The target is a GSKIP domain-containing protein from butterflies (Papilionoidea), and the sequence used may be a single domain of it. The site is a helical surface near its C-terminus, where leucines, a methionine and glycines lie among charged residues.

Target sequence: MSEQVLDQNTWPKEAEAAINDIKKHVKTACISTALKNTNQCVYLNLTTLEDLNYCIEMSAAGFRVVGRKYDDTNLATIENMNYETPYALLNSISQKYRESFGGELMNKLLDLAKKTDG

Starting nanobody (VHH) sequence: QVQLVESGGGLVQAGGSLKVSCAASGRTSSIKVSAWFRQAPGKEREFVSGISDGDYTQYADSVKGRFTISRDNTKNTVSLQMDSLKPEDTAVYYCAALVLEPIGGGRSIYVLYWGQGTQVTVSS

Predicted starting complex, target first:
Amino acid sequence: MSEQVLDQNTWPKEAEAAINDIKKHVKTACISTALKNTNQCVYLNLTTLEDLNYCIEMSAAGFRVVGRKYDDTNLATIENMNYETPYALLNSISQKYRESFGGELMNKLLDLAKKTDG
Amino acid sequence: QVQLVESGGGLVQAGGSLKVSCAASGRTSSIKVSAWFRQAPGKEREFVSGISDGDYTQYADSVKGRFTISRDNTKNTVSLQMDSLKPEDTAVYYCAALVLEPIGGGRSIYVLYWGQGTQVTVSS
């Protein structure tokens, strides 16, 4: 039996993968350098296309807004909504993310539709 | 992995309204965009409207203000409400779904699925 537990050294790699998937559709996304990551979590600082700032906790429970400023965890004791993916979190908090990513998906659909009869 | 079935087509007078629906089954949680296309006789299939999993919508210029796309996630259906219909809207309407499918090795690819179509005829 093997229990794979992400730790202080592996959380940053998982966080970088999540950041790469969404970075075209936000203004800024980066791992916090001011907040110490642990064996249980890593913190991300994010600026949406609306210019709204968030601090996000990434853990085994998912993605959670813990602050409304970079490196801010003031909401950690009262915020209990965890999203399974960064996409789900952004779909919840950023209308311009929905528009930007939705547009990319529409373009992909249109490209594939032109090739359907091939 | 995903099957799409259209319904609601029929004959309607110009100026009238009609609603077509698309029921999705299978791995519906992997659908990223649901869309309607249409094809009139002798013409290429053209995009009508689409809706993403984040509720971003897009419409062809020729239908803006007259057609409304909507999604009911509890029934896995996407509908197109068509108002102020014109004879040039006559076509077979096809439901399409853009699906993100896993292909092994932690990788995924986008695949486009099509329904069989439903006929909409607008008489003058």

All structures and outcomes here are computed predictions, not laboratory measurements. Numbering is sequential along each chain and follows no antibody scheme. Mutations always lie in the binder, and each candidate is made from and compared with the current lead, initially the starting design.

The first candidate combines Tyr56→Asn in CDR2 with Leu112→Met in CDR3. Tyr56 lies against target Glu99, Gly102, Gly103 and Met106, while the leucine meets target Leu109, Leu112 and Ala113. With both mutations, binding is expected to decrease sharply. No reliable pose emerges. Glycines expose a flat patch of helix, which asparagine probably covers less well than a ring.

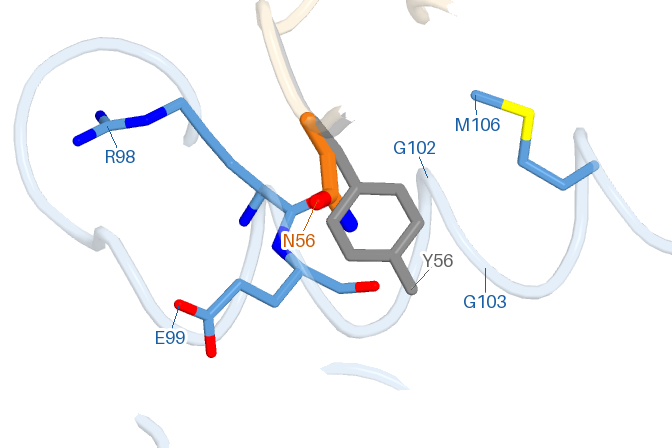
Tyr56→Asn, overlaid on the earlier pose near target Glu99, Gly102, Gly103 and Met106, with the old side chain gray, the new one orange and target residues blue. Throughout, dashed lines are the polar contacts of just the one model drawn; the text counts only contacts that most of the models share.

Tyr56→Glu next accompanies Gln58→Gly, changing two CDR2 residues that contact target Met106. The predicted outcome is a large loss of binding. The binder cannot be placed with confidence. Glutamate may be repelled by target Glu99, and glycine offers the methionine no side chain.

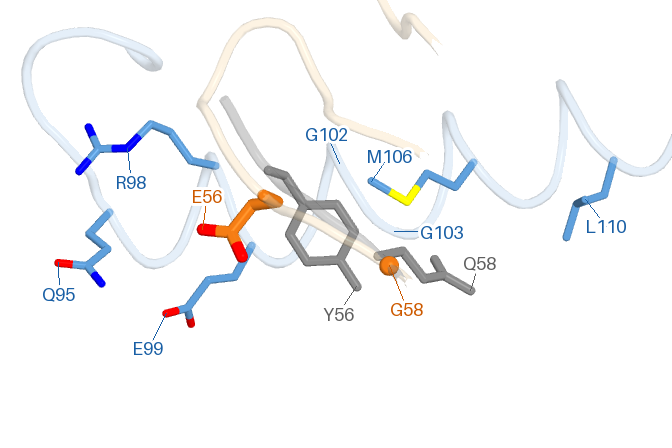
Tyr56→Glu and Gln58→Gly near target Glu99, Gly102, Gly103 and Met106.

The same two neighbors of target Met106 then become Tyr56→Arg and Gln58→Trp. Predicted binding worsens, and the pose is uncertain. Arginine could in principle pair with target Glu99, but its flexible chain may be a poor substitute for the ring, or tryptophan may crowd the helix.

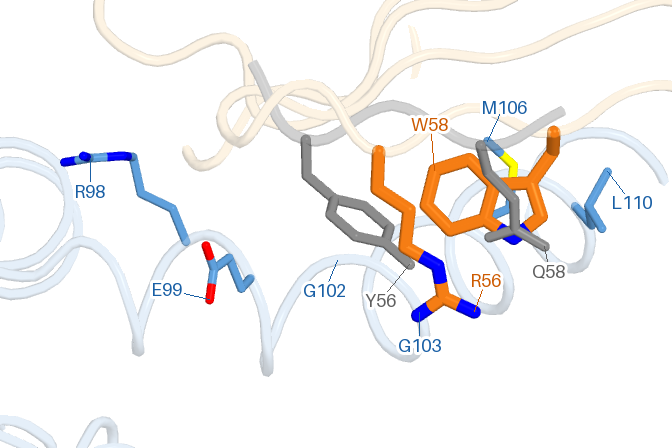
Tyr56→Arg and Gln58→Trp near target Glu99, Gly102 and Met106.

Another candidate joins Gly54→Glu, at a CDR2 position grazing target Arg98, to Tyr56→Asn over the glycine patch. Modeling suggests that the binder loses much of its affinity. No dependable arrangement is found. Any attraction between glutamate and target Arg98 apparently fails to offset the missing ring.

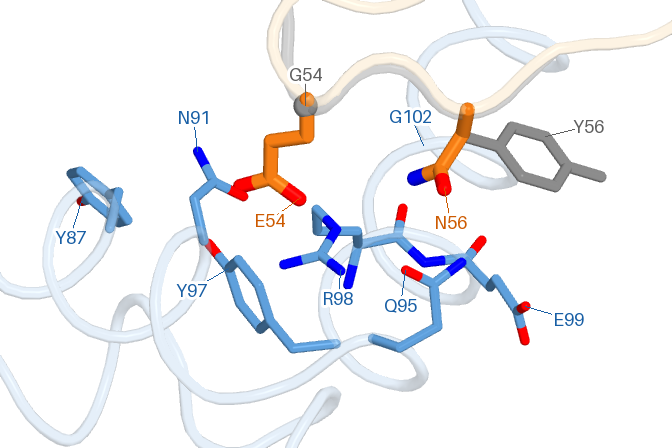
Gly54→Glu and Tyr56→Asn, overlaid on the earlier pose near target Asn91, Arg98 and Glu99.

Asp53→Glu lengthens a CDR2 residue that brushes target Leu105, and Leu98→Phe enlarges a CDR3 residue resting on target Leu105, Lys108 and Leu109. The modeled interaction keeps the strength of the current lead, which is retained. Glu53 lightly touches target Asn91, while Phe98 keeps the leucine's partners and adds target Leu112. This hydrophobic position seems to have room for a ring, without evident benefit.

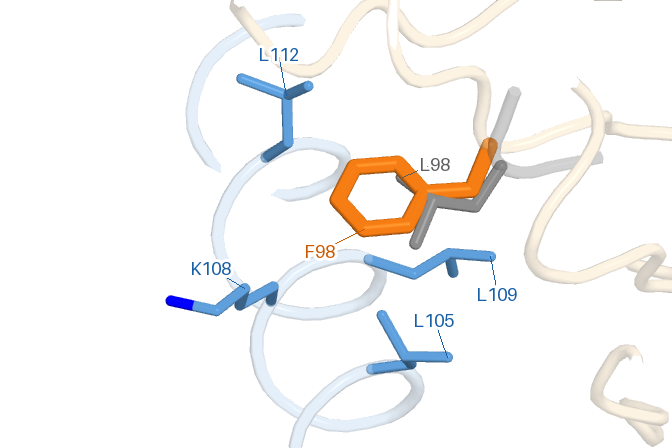
Leu98→Phe beside target Leu105, Lys108, Leu109 and Leu112.

Ser52→Asp alters a CDR2 residue skimming target Gly102 and Met106, while Leu112→Lys replaces the leucine facing target Leu109, Leu112 and Ala113. Once both are included, binding is expected to fall steeply. The pose is unresolved. Each puts a charge against a nonpolar surface, where shedding water is probably costly.

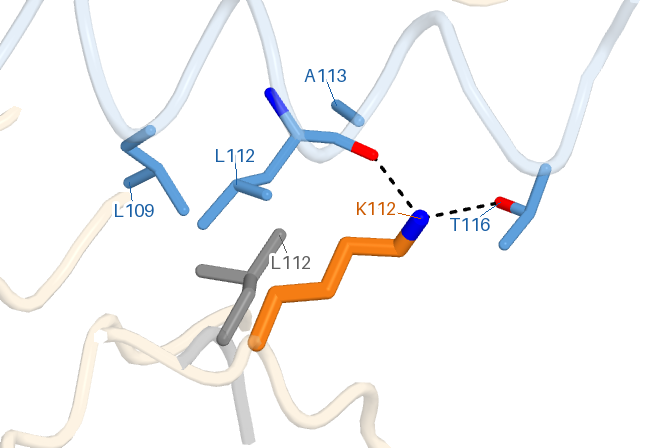
Leu112→Lys beside target Leu109, Leu112, Ala113 and Thr116.

Tyr56→Ala and Tyr110→Ser shorten two aromatic residues, one over the target's glycines and the other, in CDR3, against target Leu105 and Lys108. The computed outcome is a major loss of binding, with no trustworthy pose. Two broad contact surfaces are removed together, so their shares cannot be separated.

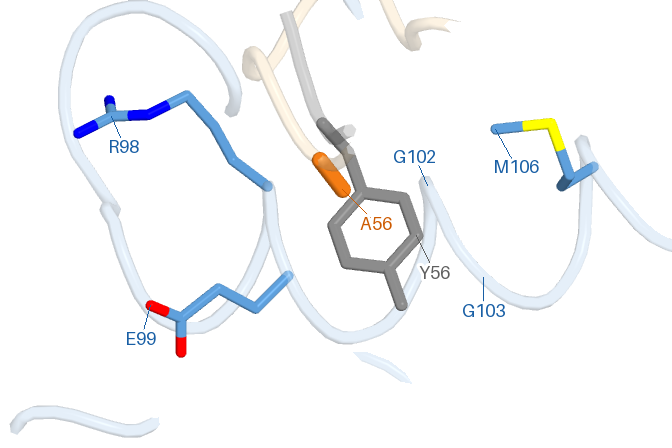
Tyr56→Ala near target Glu99, Gly102, Gly103 and Met106.

In CDR1, Lys32→Met changes a residue leaning on target Leu105; with it comes Gly54→Ala, at the fringe of target Arg98. Predicted binding improves, and this candidate becomes the current lead. Met32 still contacts target Leu105, and Ala54 grazes target Asn91 and Arg98. An uncharged chain plausibly suits the leucine better, although neither mutation is tested alone.

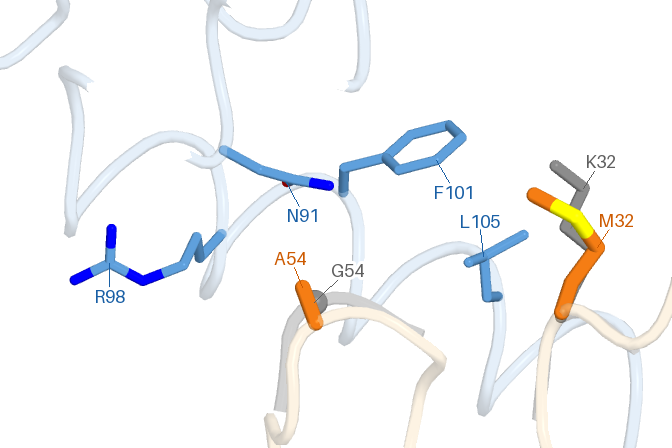
Lys32→Met and Gly54→Ala near target Asn91, Arg98, Phe101 and Leu105.

Gly50→Asp and Ser52→Gly affect two small CDR2 residues in marginal contact with target Met106. Modeling points to a severe loss of affinity and gives no firm placement. An aspartate confined beside the methionine is a possible cause, as is a loosened loop.

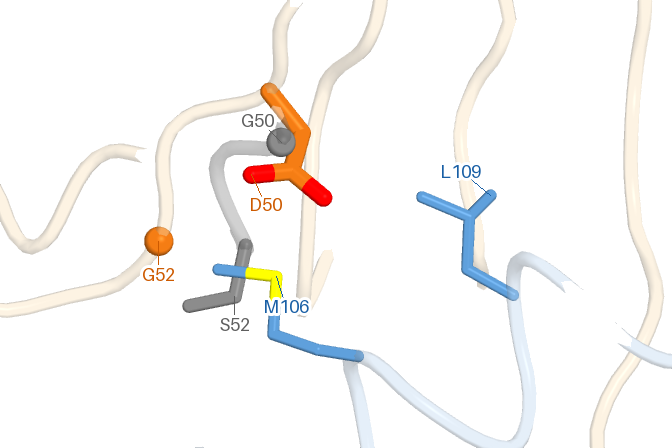
Gly50→Asp and Ser52→Gly near target Met106 and Leu109.

Tyr56→Gln, over the glycine patch, is paired with Leu112→Tyr, opposite target Leu109, Leu112 and Ala113. The interaction is predicted to lose considerable strength. Its geometry remains uncertain. Glutamine lacks the flat aromatic face, and the new tyrosine's hydroxyl may fit poorly among nonpolar neighbors.

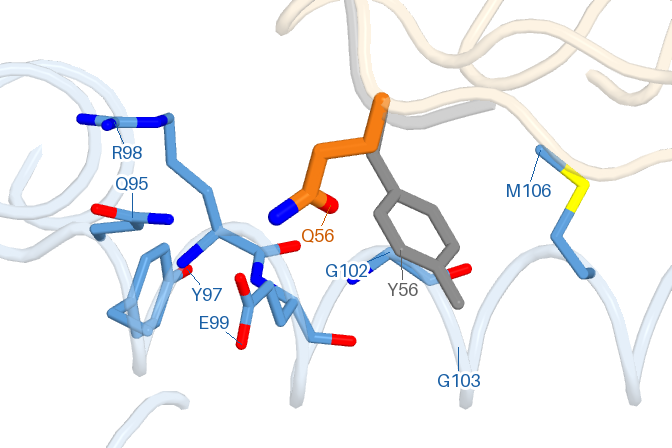
Tyr56→Gln, overlaid on the earlier pose near target Glu99, Gly102, Gly103 and Met106.

Gly50→Leu adds a side chain where glycine scarcely reaches target Met106, and Leu112→Met revisits the contact with target Leu109, Leu112 and Ala113. With this pair, binding is expected to decrease. Met112 keeps those partners, and binder Arg45 gains a hydrogen bond to target Thr116. Binder Leu50 and Phe47 now meet target Met106, but binder Val33 and Tyr56 lose it, suggesting that the added bulk displaces useful contacts.

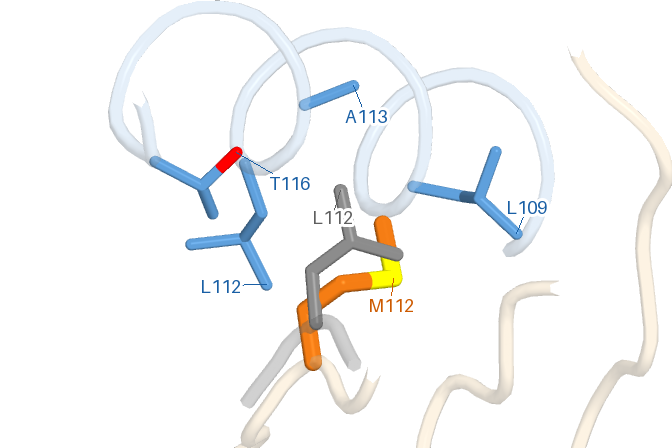
Leu112→Met beside target Leu109, Leu112, Ala113 and Thr116.

Ala54→Met extends the residue bordering target Asn91 and Arg98, while Leu112→Ile reshapes the one against target Leu109, Leu112 and Ala113. The predicted result is a loss of binding. Met54 settles against target Asn91 and Phe101, but Ile112 no longer reaches target Leu109. Branching nearer the backbone may cost more than the methionine adds.

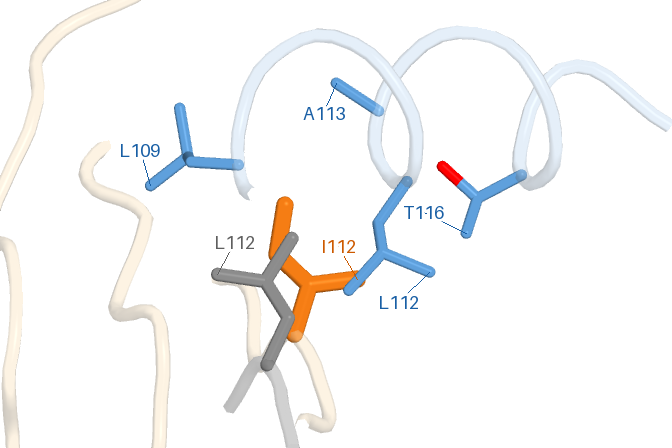
Leu112→Ile beside target Leu109, Leu112, Ala113 and Thr116.

Ile51→Phe changes a CDR2 residue that just reaches target Met106, and Tyr56→Phe removes the hydroxyl from the ring spanning target Glu99 to Met106. Modeled binding worsens. Phe51 stays peripheral, and binder Phe47 gains target Met106. Phe56 covers both glycines and the methionine but loses target Glu99, so the hydroxyl may matter, though bulk at position 51 could also be responsible.

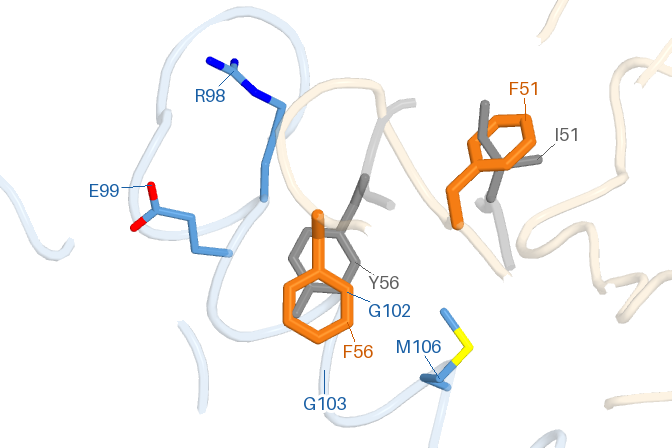
Ile51→Phe and Tyr56→Phe near target Glu99, Gly102, Gly103 and Met106.

Val111→Thr, at a CDR3 position skirting target Leu112, accompanies Leu112→Phe, facing target Leu109, Leu112 and Ala113. Modeling suggests that affinity is essentially retained, and the current lead stands. Both positions keep their partners, and binder Trp114 adds a hydrogen bond to the backbone of target Thr116. A nonpolar ring appears able to fill the leucine's role.

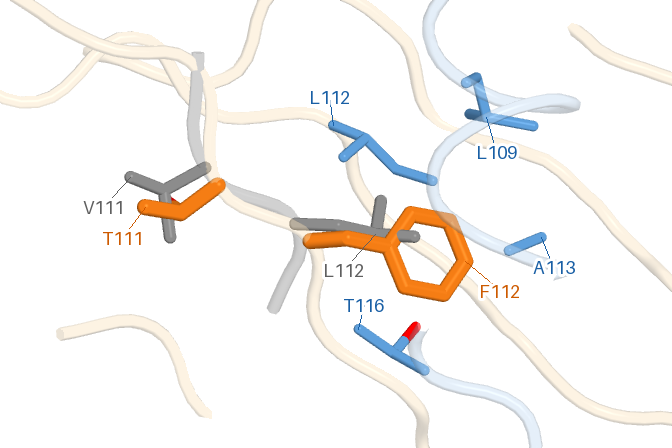
Val111→Thr and Leu112→Phe near target Leu109, Leu112, Ala113 and Thr116.

Val33→Ala trims a CDR1 residue pressed against target Leu105, Met106 and Leu109, while Ala54→Gly restores the original residue near target Asn91 and Arg98. The computed interaction gains strength, making this the current lead. Ala33 only brushes the valine's partners, Gly54 stays marginal, and binder Leu98 loses target Lys108. However, binder Met32 now reaches target Tyr87 and Phe101, and binder Leu100 also meets target Tyr87. The smaller residues may let the loops settle toward these aromatics.

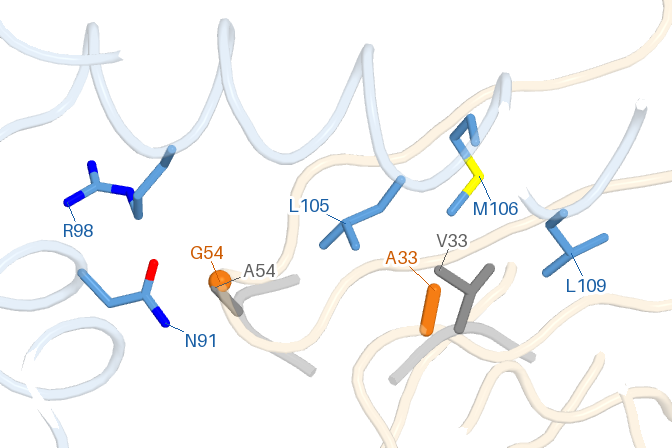
Val33→Ala and Ala54→Gly near target Asn91, Arg98, Leu105, Met106 and Leu109.

Ser34→Met alters a CDR1 residue lightly touching target Met106 and Leu109, and Gln58→Val replaces a direct neighbor of target Met106. Binding is expected to stay level, and neither mutation is carried forward. Met34 merely grazes target Leu109, while Val58 preserves the methionine contact, which probably does not need glutamine's amide.

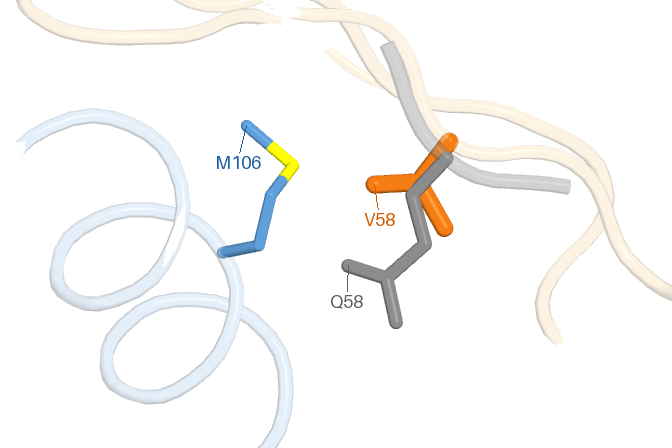
Gln58→Val beside target Met106.

Asp53→His and Gly54→Arg change a CDR2 turn in faint contact with target Tyr87, Asn91, Arg98 and Leu105. The predicted outcome is a large loss of binding. No convincing pose remains. Arginine may crowd the turn and repel target Arg98, and histidine removes a negative charge nearby.

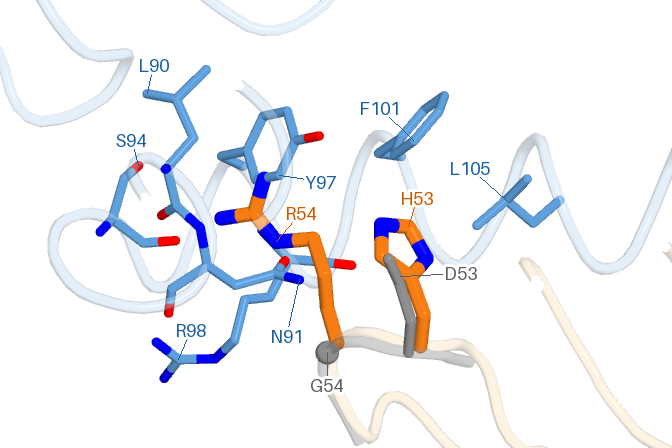
Asp53→His and Gly54→Arg, overlaid on the earlier pose near target Asn91, Arg98, Phe101 and Leu105.

The best design overall is the lead obtained with Val33→Ala and Ala54→Gly, which differs from the start only by Lys32→Met and Val33→Ala. It is predicted to bind far better than the starting design, with moderate confidence in the interface.

Final sequence: QVQLVESGGGLVQAGGSLKVSCAASGRTSSIMASAWFRQAPGKEREFVSGISDGDYTQYADSVKGRFTISRDNTKNTVSLQMDSLKPEDTAVYYCAALVLEPIGGGRSIYVLYWGQGTQVTVSS

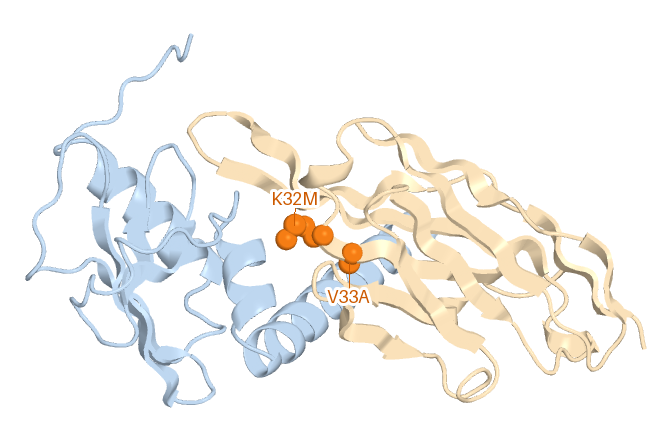
The final complex, with the target pale blue, the binder pale orange and side chains differing from the start as orange spheres.

The predictions favor a largely nonpolar binder face along the target's helical surface. Binder Ala35, Phe37, Phe47, Leu98, Tyr110, Leu112 and Trp114 cover the stretch from target Leu105 to Ala113, and binder Arg45 forms a salt bridge with target Asp117. Methionine at position 32, together with a small residue at 33, is favored for reaching target Tyr87 and Phe101, supported by binder Leu100. Tyrosine is preferred at 56, over target Gly102 and Gly103: every candidate replacing it is predicted to bind less well, although each carries a second mutation.

Binder positions 98 and 112 appear to accept leucine or phenylalanine, and 58 glutamine or valine, while 50 and 54 are best kept small. The predictions disfavor charges facing the target's leucines and methionine, removal of the interface tyrosines, and bulk that adds contacts at the expense of existing ones.